# Designing a nanobody against a carrier domain-containing protein

The target is a carrier domain-containing protein from Gammaproteobacteria: MTILMKVSEIIRDVLDEELDITMGTSASDAEDWDSLANIQIIDAIEKEFDINLSIKDIDVLNKAGNVGATIDLIRYRMTS

The starting nanobody, numbered sequentially along its chain: QVQLVESGGSLVQPGGSLRLSCAASGRTSDILIIGWFRQAPGKEREFVAAIYWKGGITNYADSAKGRFTLSRDNTKNTVYLQMNSLKPDDTAVYYCAALLRGGSYRRRHGFDYWGQGTQVTVSS

Predicted structure:
């Protein structure tokens, strides 16, 4: 299962929505994707990929985040 | 197991300020988010504000923005809600609640643990 497929399942589960997710998808594309939901998504990502995201990593995703940027950060932390 | 105890609710005049406290105990390392909710008589419980337990990230309901501030004391397992410019519409029982890490995200609709509440009354 690809990283995009795993991240997409996490997002759908947290939002409880059948959202179509692409690399360009961001929080502005979903009504319920507020900062609280984003914290839950990030926690689920840390658990799924066995990685640790810093407060700085989370802040970067909150400001510039789309699914593609999230996946890039996941890959970076998996190899660090 | 997490226990939450709110304090600081009282009677204040319109325009006044209060600081509410939410003291967490038990397995506090499992906490992801602390939220504040309120319920006025005859109304549904509504979201007020939330803070990421690790700090640096907050979220406020529109009714709270600019007037209420969340903070966490690094040396204590306590979250504070500073409420300024209080209005009669802010009259409610205020609850803190904890959302835990590592749970099932498939049905994430509510917080896992709740305090018993603290009464805030803003009388004109």
């Amino acid at each position: 299962m690809t990283i995009l497929m795993k991240v997409s399942e996490i997002i759908r589960d947290v939002l409880d929505e059948e959202l179509d997710i692409t690399m360009g998808t961001s929080a502005s594309d979903a009504e319920d994707w507020d900062s609280l939901a984003n914290i839950q998504i990030i926690d689920a990502i840390e658990k799924e990929f066995d990685i640790n995201l810093s407060i700085k990593d989370i802040d970067v995703l909150n400001k510039a985040g789309n699914v593609g940027a999230t996946i890039d950060l996941i890959r970076y932390r998996m190899t660090s | 197991q997490v226990q939450l105890v709110e304090s600081g609710g009282s009677l204040v005049q319109p325009g006044g300020s209060l600081r509410l406290s939410c003291a967490a105990s038990g397995r506090t390392s499992d906490i992801l988010i602390i939220g504040w909710f309120r319920q006025a008589p005859g109304k549904e419980r509504e979201f007020v504000a939330a803070i990421y337990w690790k700090g640096g990230i907050t979220n406020y309901a529109d009714s709270a923005k600019g007037r209420f501030t969340l903070s966490r004391d690094n040396t204590k397992n306590t979250v504070y809600l500073q409420m300024n410019s209080l209005k009669p519409d802010d009259t409610a029982v205020y609850y803190c609640a904890a959302l835990l890490r590592g749970g099932s995200y498939r049905r994430r609709h509510g917080f896992d643990y709740w305090g018993q509440g603290t009464q805030v009354t803003v009388s004109s």

All structures and effects on binding here are a prediction model's best guesses, not measurements.

## 1. What do Tyr52Ser and Arg106Asn do to the nanobody?

Prediction: The modelled interface deteriorates, so the starting design remains the baseline, the best so far. In CDR2, Tyr52 rests against the target's Ile39 and Ile58, while CDR3's Arg106 only grazes its Asp13 and Asp16. The variant has no reliable pose, perhaps because serine is too small to cover those isoleucines.

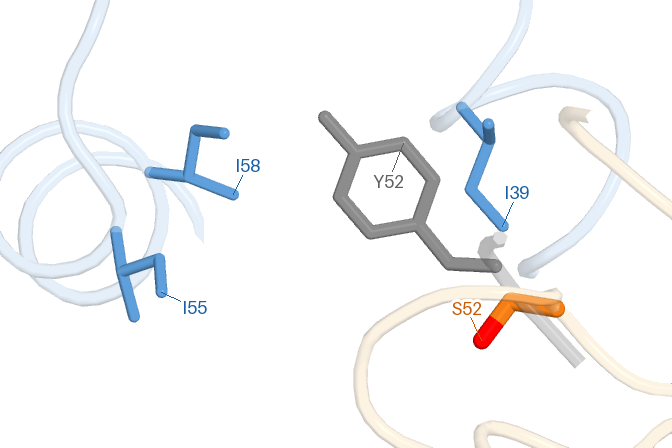
Tyr52Ser near target Ile39, Ile55 and Ile58, with the old side chain gray, the new one orange and target residues blue. Each close-up shows one of several predicted models, with close polar atoms joined by dashes; a bond that most other predictions lack is treated as absent in the text.

## 2. What if Ser104Val accompanies Arg106Asn?

Prediction: Binding is essentially unchanged in the model, and the baseline stays. Neither serine nor valine at CDR3 position 104 holds a contact, and Asn106 remains peripheral. Nearby, Arg107 and Arg108 gain salt bridges to target Asp34 and Asp16, without net benefit.

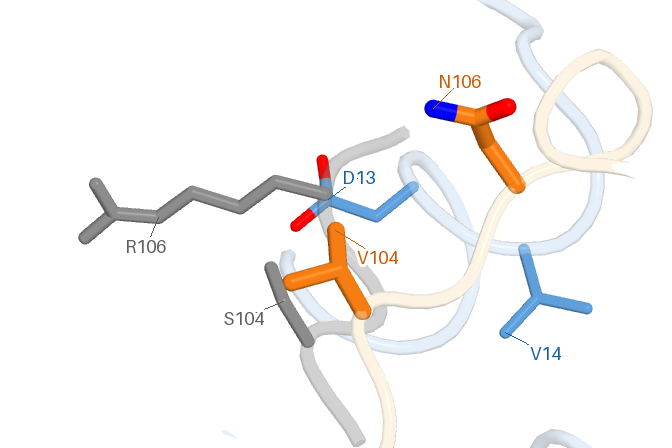
Arg106Asn and Ser104Val near target Asp13 and Val14, with the old binder laid onto the new pose.

## 3. How do Leu32Ile, Lys54Arg, Ile57Val and Arg106Ile fare?

Prediction: The calculation strongly disfavors them. In the baseline, CDR1's Leu32 lies against target Ile39, Gln40 and Asp43. In CDR2, Lys54 meets target Ile55, and Ile57 meets Ile39 and Ile58. The variant cannot be placed with confidence, suggesting that even conservative swaps can together upset a fit.

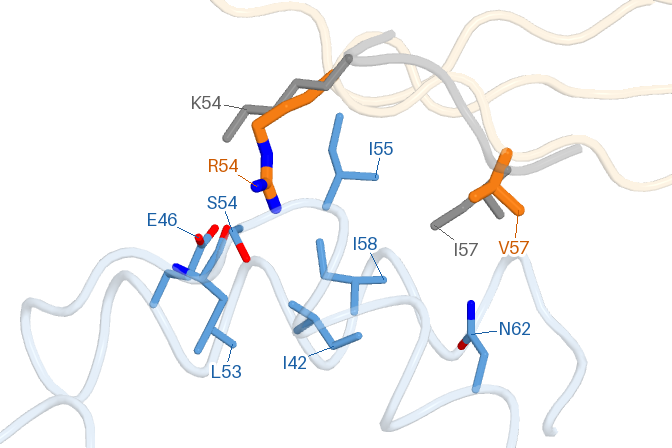
Ile57Val and Lys54Arg near target Ile55 and Ile58, with the variant laid onto the earlier pose.

## 4. What about Gly103Ser with Arg106Asn?

Prediction: The calculation shows no real preference, and neither mutation is kept. CDR3 position 103 stays out of steady contact, and Asn106 merely brushes the target. Arg108 picks up a salt bridge to target Asp16, again with no overall gain.

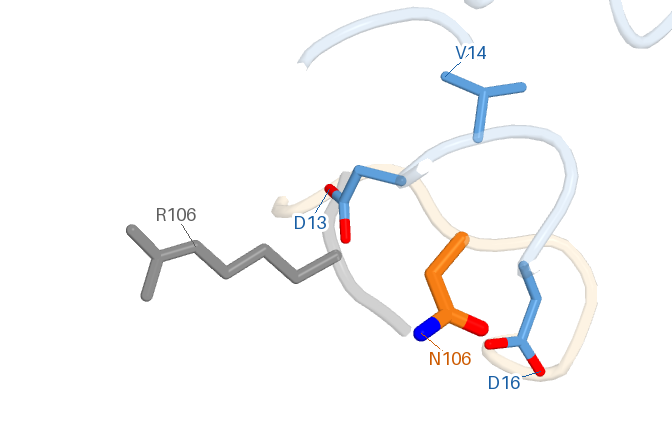
Arg106Asn near target Asp13, Val14 and Asp16, with the old binder laid onto the new pose.

## 5. What follows from Arg108Ile and Phe111Glu?

Prediction: The pair is expected to reduce affinity. Both sit in CDR3, where Arg108 skims target Gln40 and Phe111 has no stable contact, so lost contacts hardly explain the now uncertain pose. Making the loop more negative may suit this acidic target poorly.

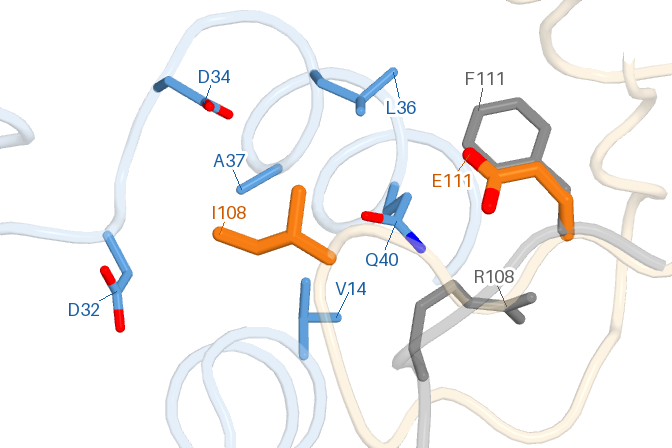
Arg108Ile and Phe111Glu near target Asp34, Leu36 and Gln40, with the variant laid onto the earlier pose.

## 6. Do Arg106Lys and His109Leu make a difference?

Prediction: The modelled interface is about as good as before, leaving the baseline in place. Lys106 keeps the positive charge and settles against target Asp13, which arginine only grazed. Position 109, also in CDR3, engages nothing steadily either way.

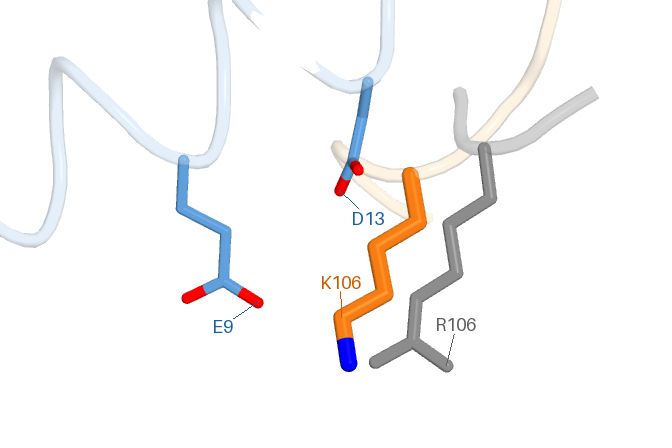
Arg106Lys near target Glu9 and Asp13.

## 7. How does Ile57Thr combine with Ser104Val?

Prediction: The combination is disfavored by the calculation, and no dependable pose emerges. Val104 was tolerated in variant 2, so suspicion falls on position 57. In this setting, the smaller, more polar threonine may cover target Ile39 and Ile58 less well.

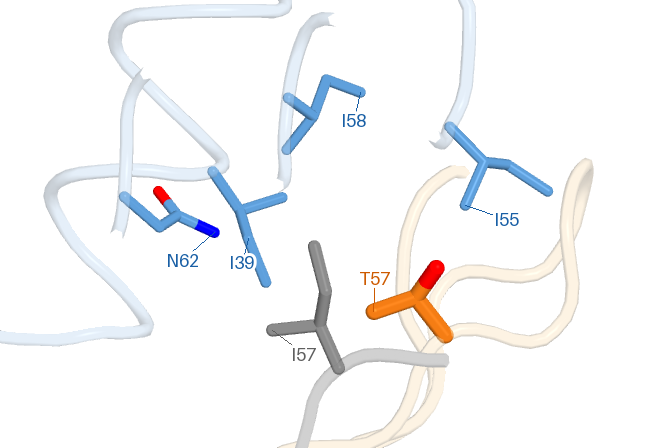
Ile57Thr near target Ile39, Ile55 and Ile58.

## 8. What happens with Ile57Glu and Gly102Ser?

Prediction: Computed binding is greatly reduced, and the pose becomes unreliable. Glutamate brings a charge to the hydrophobic patch at target Ile39 and Ile58. Serine may also restrict CDR3, where Gly102's backbone hydrogen-bonds to target Asp43 and Lys47.

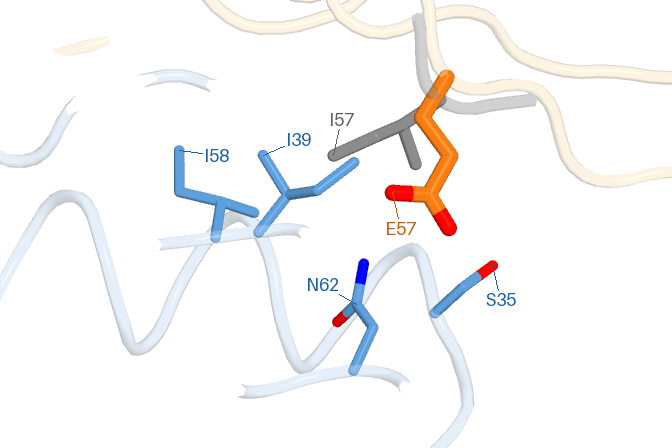
Ile57Glu near target Ile39 and Ile58, with the variant laid onto the earlier pose.

## 9. What is the effect of Gly55Ile and Phe111Met?

Prediction: The modelled interface deteriorates. The nanobody's Gly55, in CDR2, lightly touches the target's Ile55, and Phe111 has no steady partner. The contacts say little about why the pose turns doubtful, though a branched residue might strain a turn built around glycine.

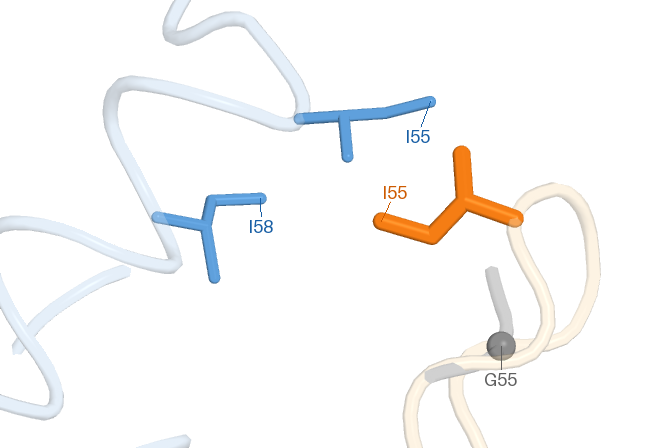
Gly55Ile near target Ile55 and Ile58.

## 10. What about Tyr52Leu, Arg101Leu, Tyr105Arg and Arg106Trp?

Prediction: This set is expected to reduce affinity sharply. In the baseline's CDR3, Arg101 forms salt bridges with target Asp43 and Glu46, while Tyr105 lies against Val14, Asp43 and Ala44 and hydrogen-bonds to Asp43. Leucine cannot replace those salt bridges, but with Tyr52 also changed, the loss of a clear pose has no single culprit.

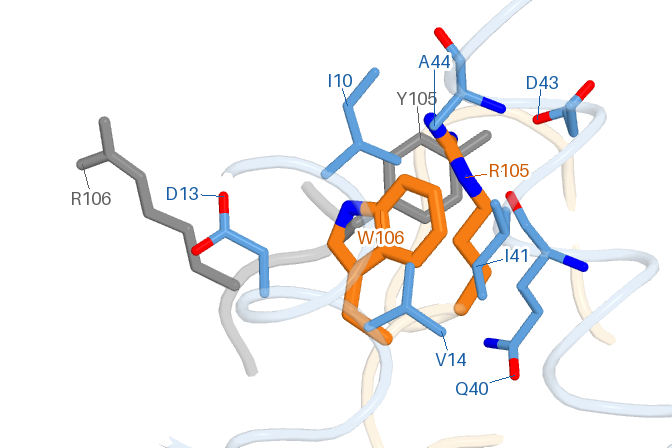
Tyr105Arg and Arg106Trp near target Asp13, Val14 and Asp43, with the variant laid onto the earlier pose.

## 11. How do Ile34Val, Leu99Gln, Arg101Pro and His109Tyr fare?

Prediction: Modelled binding is reduced, with no well-defined pose. CDR1's Ile34 and CDR3's His109 have no lasting contacts to lose, but Leu99 leans on target Gln40. Proline at 101 both removes the charge facing target Asp43 and Glu46 and constrains the loop, a plausible cost.

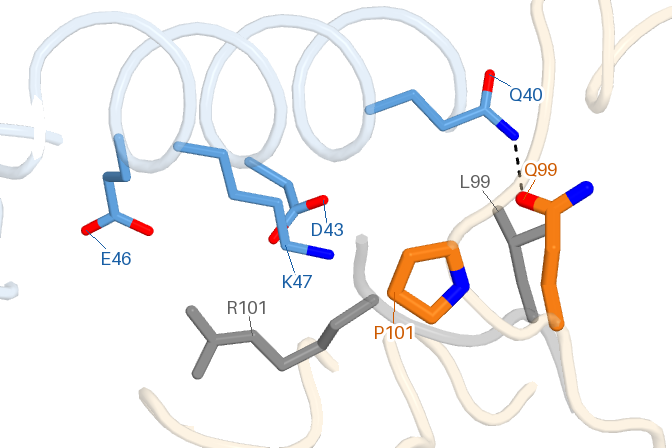
Arg101Pro and Leu99Gln near target Gln40, Asp43 and Glu46.

## 12. What do Tyr105Phe and Arg108Asn do?

Prediction: The calculation disfavors the pair and finds no convincing pose. Phenylalanine keeps the ring but lacks the hydroxyl that probably bonds to target Asp43. Asn108 also gives up a positive charge at the interface's edge.

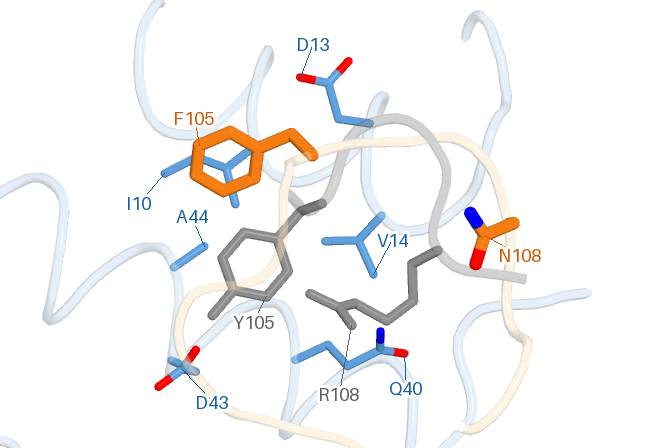
Tyr105Phe and Arg108Asn near target Val14, Gln40 and Asp43.

## 13. What if Tyr105Phe is paired with Tyr52Asp?

Prediction: Reduced affinity is expected. Besides removing Tyr105's hydroxyl, this variant puts a short, charged side chain where Tyr52 covered target Ile39 and Ile58. Either change could account for the unsettled pose.

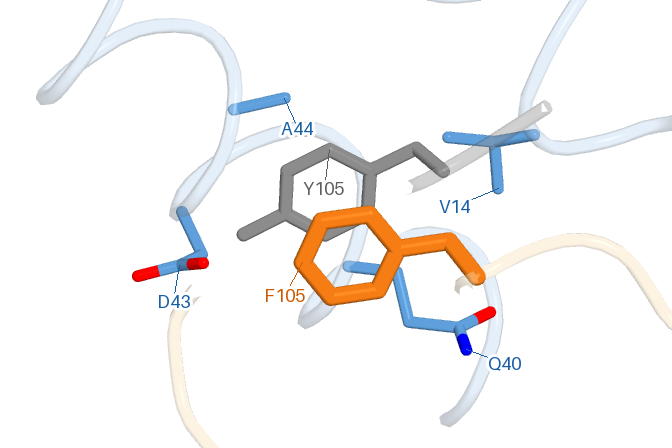
Tyr105Phe near target Val14, Gln40 and Asp43.

## 14. How do Leu32Ile, Ala50Val, Arg101Lys and Tyr105Phe combine?

Prediction: The modelled interface deteriorates badly, and its pose is uncertain. Valine adds bulk where CDR2's Ala50 meets target Leu36, and lysine may not span Asp43 and Glu46 as arginine does. Leu32 and Tyr105 also touch target Asp43, so several changes converge there.

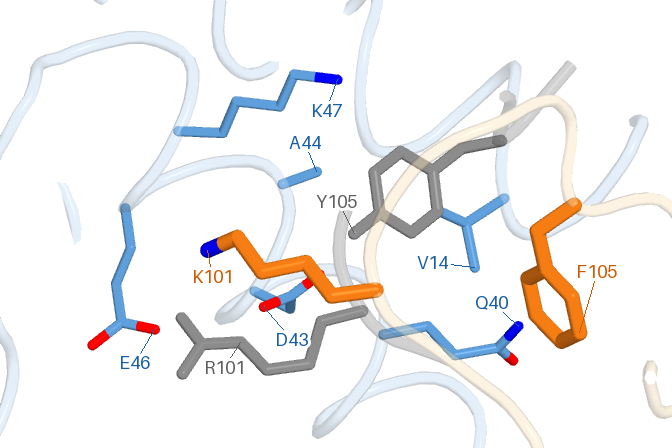
Tyr105Phe and Arg101Lys near target Asp43 and Glu46, with the variant laid onto the earlier pose.

## 15. What does Leu100Arg do alongside Arg106Asn?

Prediction: Computed binding is improved, and this variant becomes the baseline. Neither new CDR3 residue holds a target contact, but CDR2's Asn59 gains a hydrogen bond to target Ser35. Earlier variants with Asn106 brought no gain, which hints at an indirect role for Arg100, perhaps through loop shape.

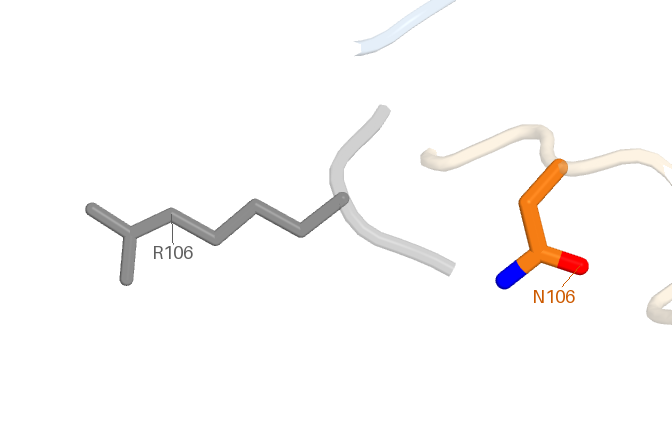
Arg106Asn, with the old binder laid onto the new pose and no target residue close enough to draw.

## 16. What follows from Gly55Asn and Tyr105Ser?

Prediction: The pair is strongly disfavored by the calculation and is dropped. In the current baseline, Tyr105 rests on target Gln40, which serine may be too short to reach. Replacing Gly55, beside target Ile55, could also contribute to the ill-defined pose.

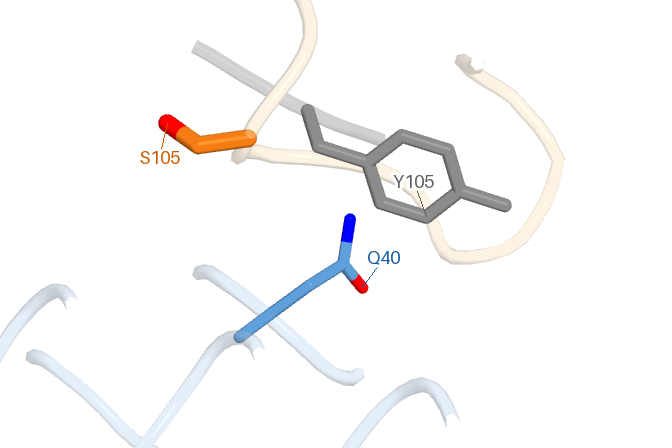
Tyr105Ser near target Gln40.

## 17. What about Ile57Thr, Gly103Ser, Ser104Val and Tyr105Arg together?

Prediction: The modelled interface improves, giving a new baseline. The pose shifts, and previously unengaged Val104 nestles against the target helix at Ile10, Asp13 and Val14, with a backbone-to-backbone hydrogen bond to Val14. Ser103 and Arg105 make backbone hydrogen bonds to target Gln40, and Asn106 bonds to the backbone of Val14 and Leu15.

Thr57 keeps target Ile39 and adds Leu36, while Asn59 switches from target Ser35 to Asp34. Ile33 leaves target Ile39, and Tyr52 leaves Ile58. Each of these mutations appeared earlier in a neutral or disfavored variant, so their value seems to depend on context.

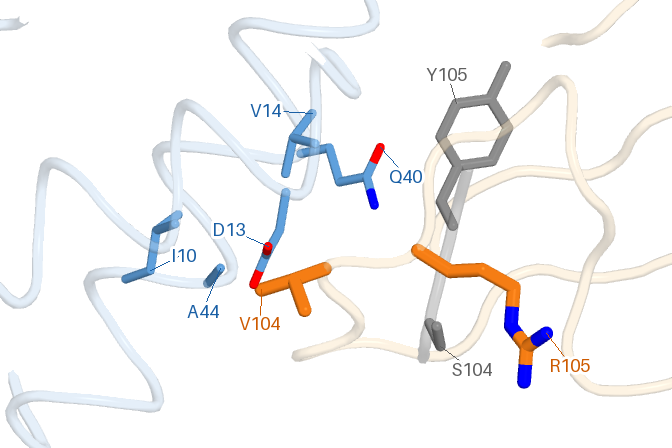
Tyr105Arg and Ser104Val near target Ile10, Val14 and Gln40.

## 18. What is the effect of Gly110Asp and Phe111Tyr?

Prediction: These mutations are expected to enhance affinity, and both are kept. Neither CDR3 position touches the target steadily, before or after, and Leu99 loses its contact with target Gln40. The contacts do not explain the gain.

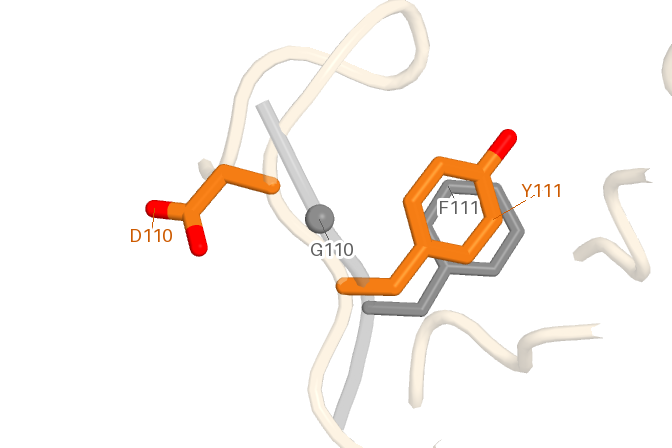
Gly110Asp and Phe111Tyr, with no target residue close enough to draw.

## 19. How do Leu32Thr and Arg107Phe fare?

Prediction: The calculation favors the pair, which joins the baseline. Phe107 gives up arginine's salt bridge to target Asp34 but keeps Leu36 and adds Ala37, a nonpolar patch that plausibly suits a ring. Thr32 stays on target Asp43 and releases Gln40, which Ile33 takes up. Thr57 also reaches target Ser35.

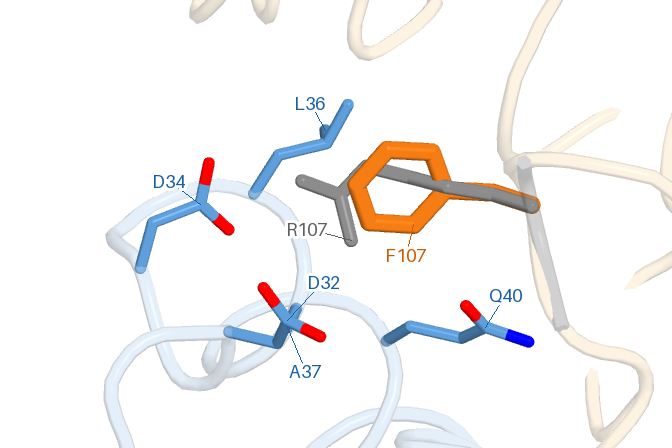
Arg107Phe near target Asp34, Leu36 and Ala37.

## What this target wants

The best design combines variants 15, 17, 18 and 19, and its confidently modelled interface is predicted to be far better than the starting one: QVQLVESGGSLVQPGGSLRLSCAASGRTSDITIIGWFRQAPGKEREFVAAIYWKGGTTNYADSAKGRFTLSRDNTKNTVYLQMNSLKPDDTAVYYCAALRRGSVRNFRHDYDYWGQGTQVTVSS

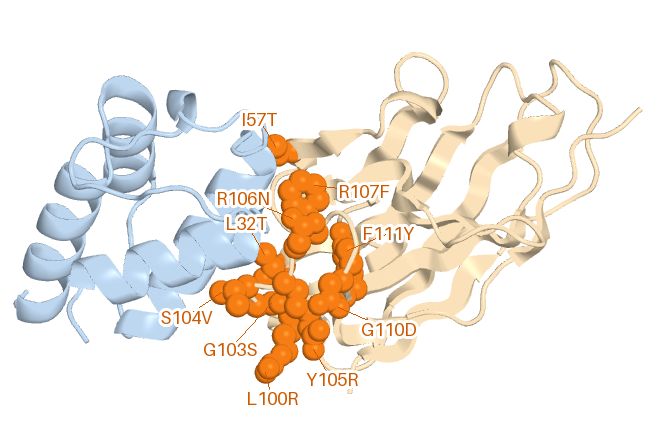
The final complex, with the target pale blue, the binder pale orange and side chains that differ from the start as orange spheres.

The predictions favor covering the target's helical surface from Leu36 to Ile39 with uncharged, mostly hydrophobic side chains: Ile33, Tyr52, Thr57 and Phe107. A compact nonpolar residue at 104 suits the patch at target Ile10 and Val14.

Polar contacts complete the fit. Arg101 supplies a positive charge for target Asp43, which Thr32 and Gly102's backbone also meet. Positions 103 and 105 hold target Gln40 through backbone hydrogen bonds, while asparagines at 59 and 106 bond to target Asp34 and the Val14 backbone.

The calculations suggest avoiding acidic residues at 52 and 57, and replacements for Tyr52, Gly55, Arg101 or Gly102. Every such variant was disfavored, although each carried other mutations too. Extra salt bridges at the rim brought no predicted gain, whereas a combination that reseated CDR3 against the helices did.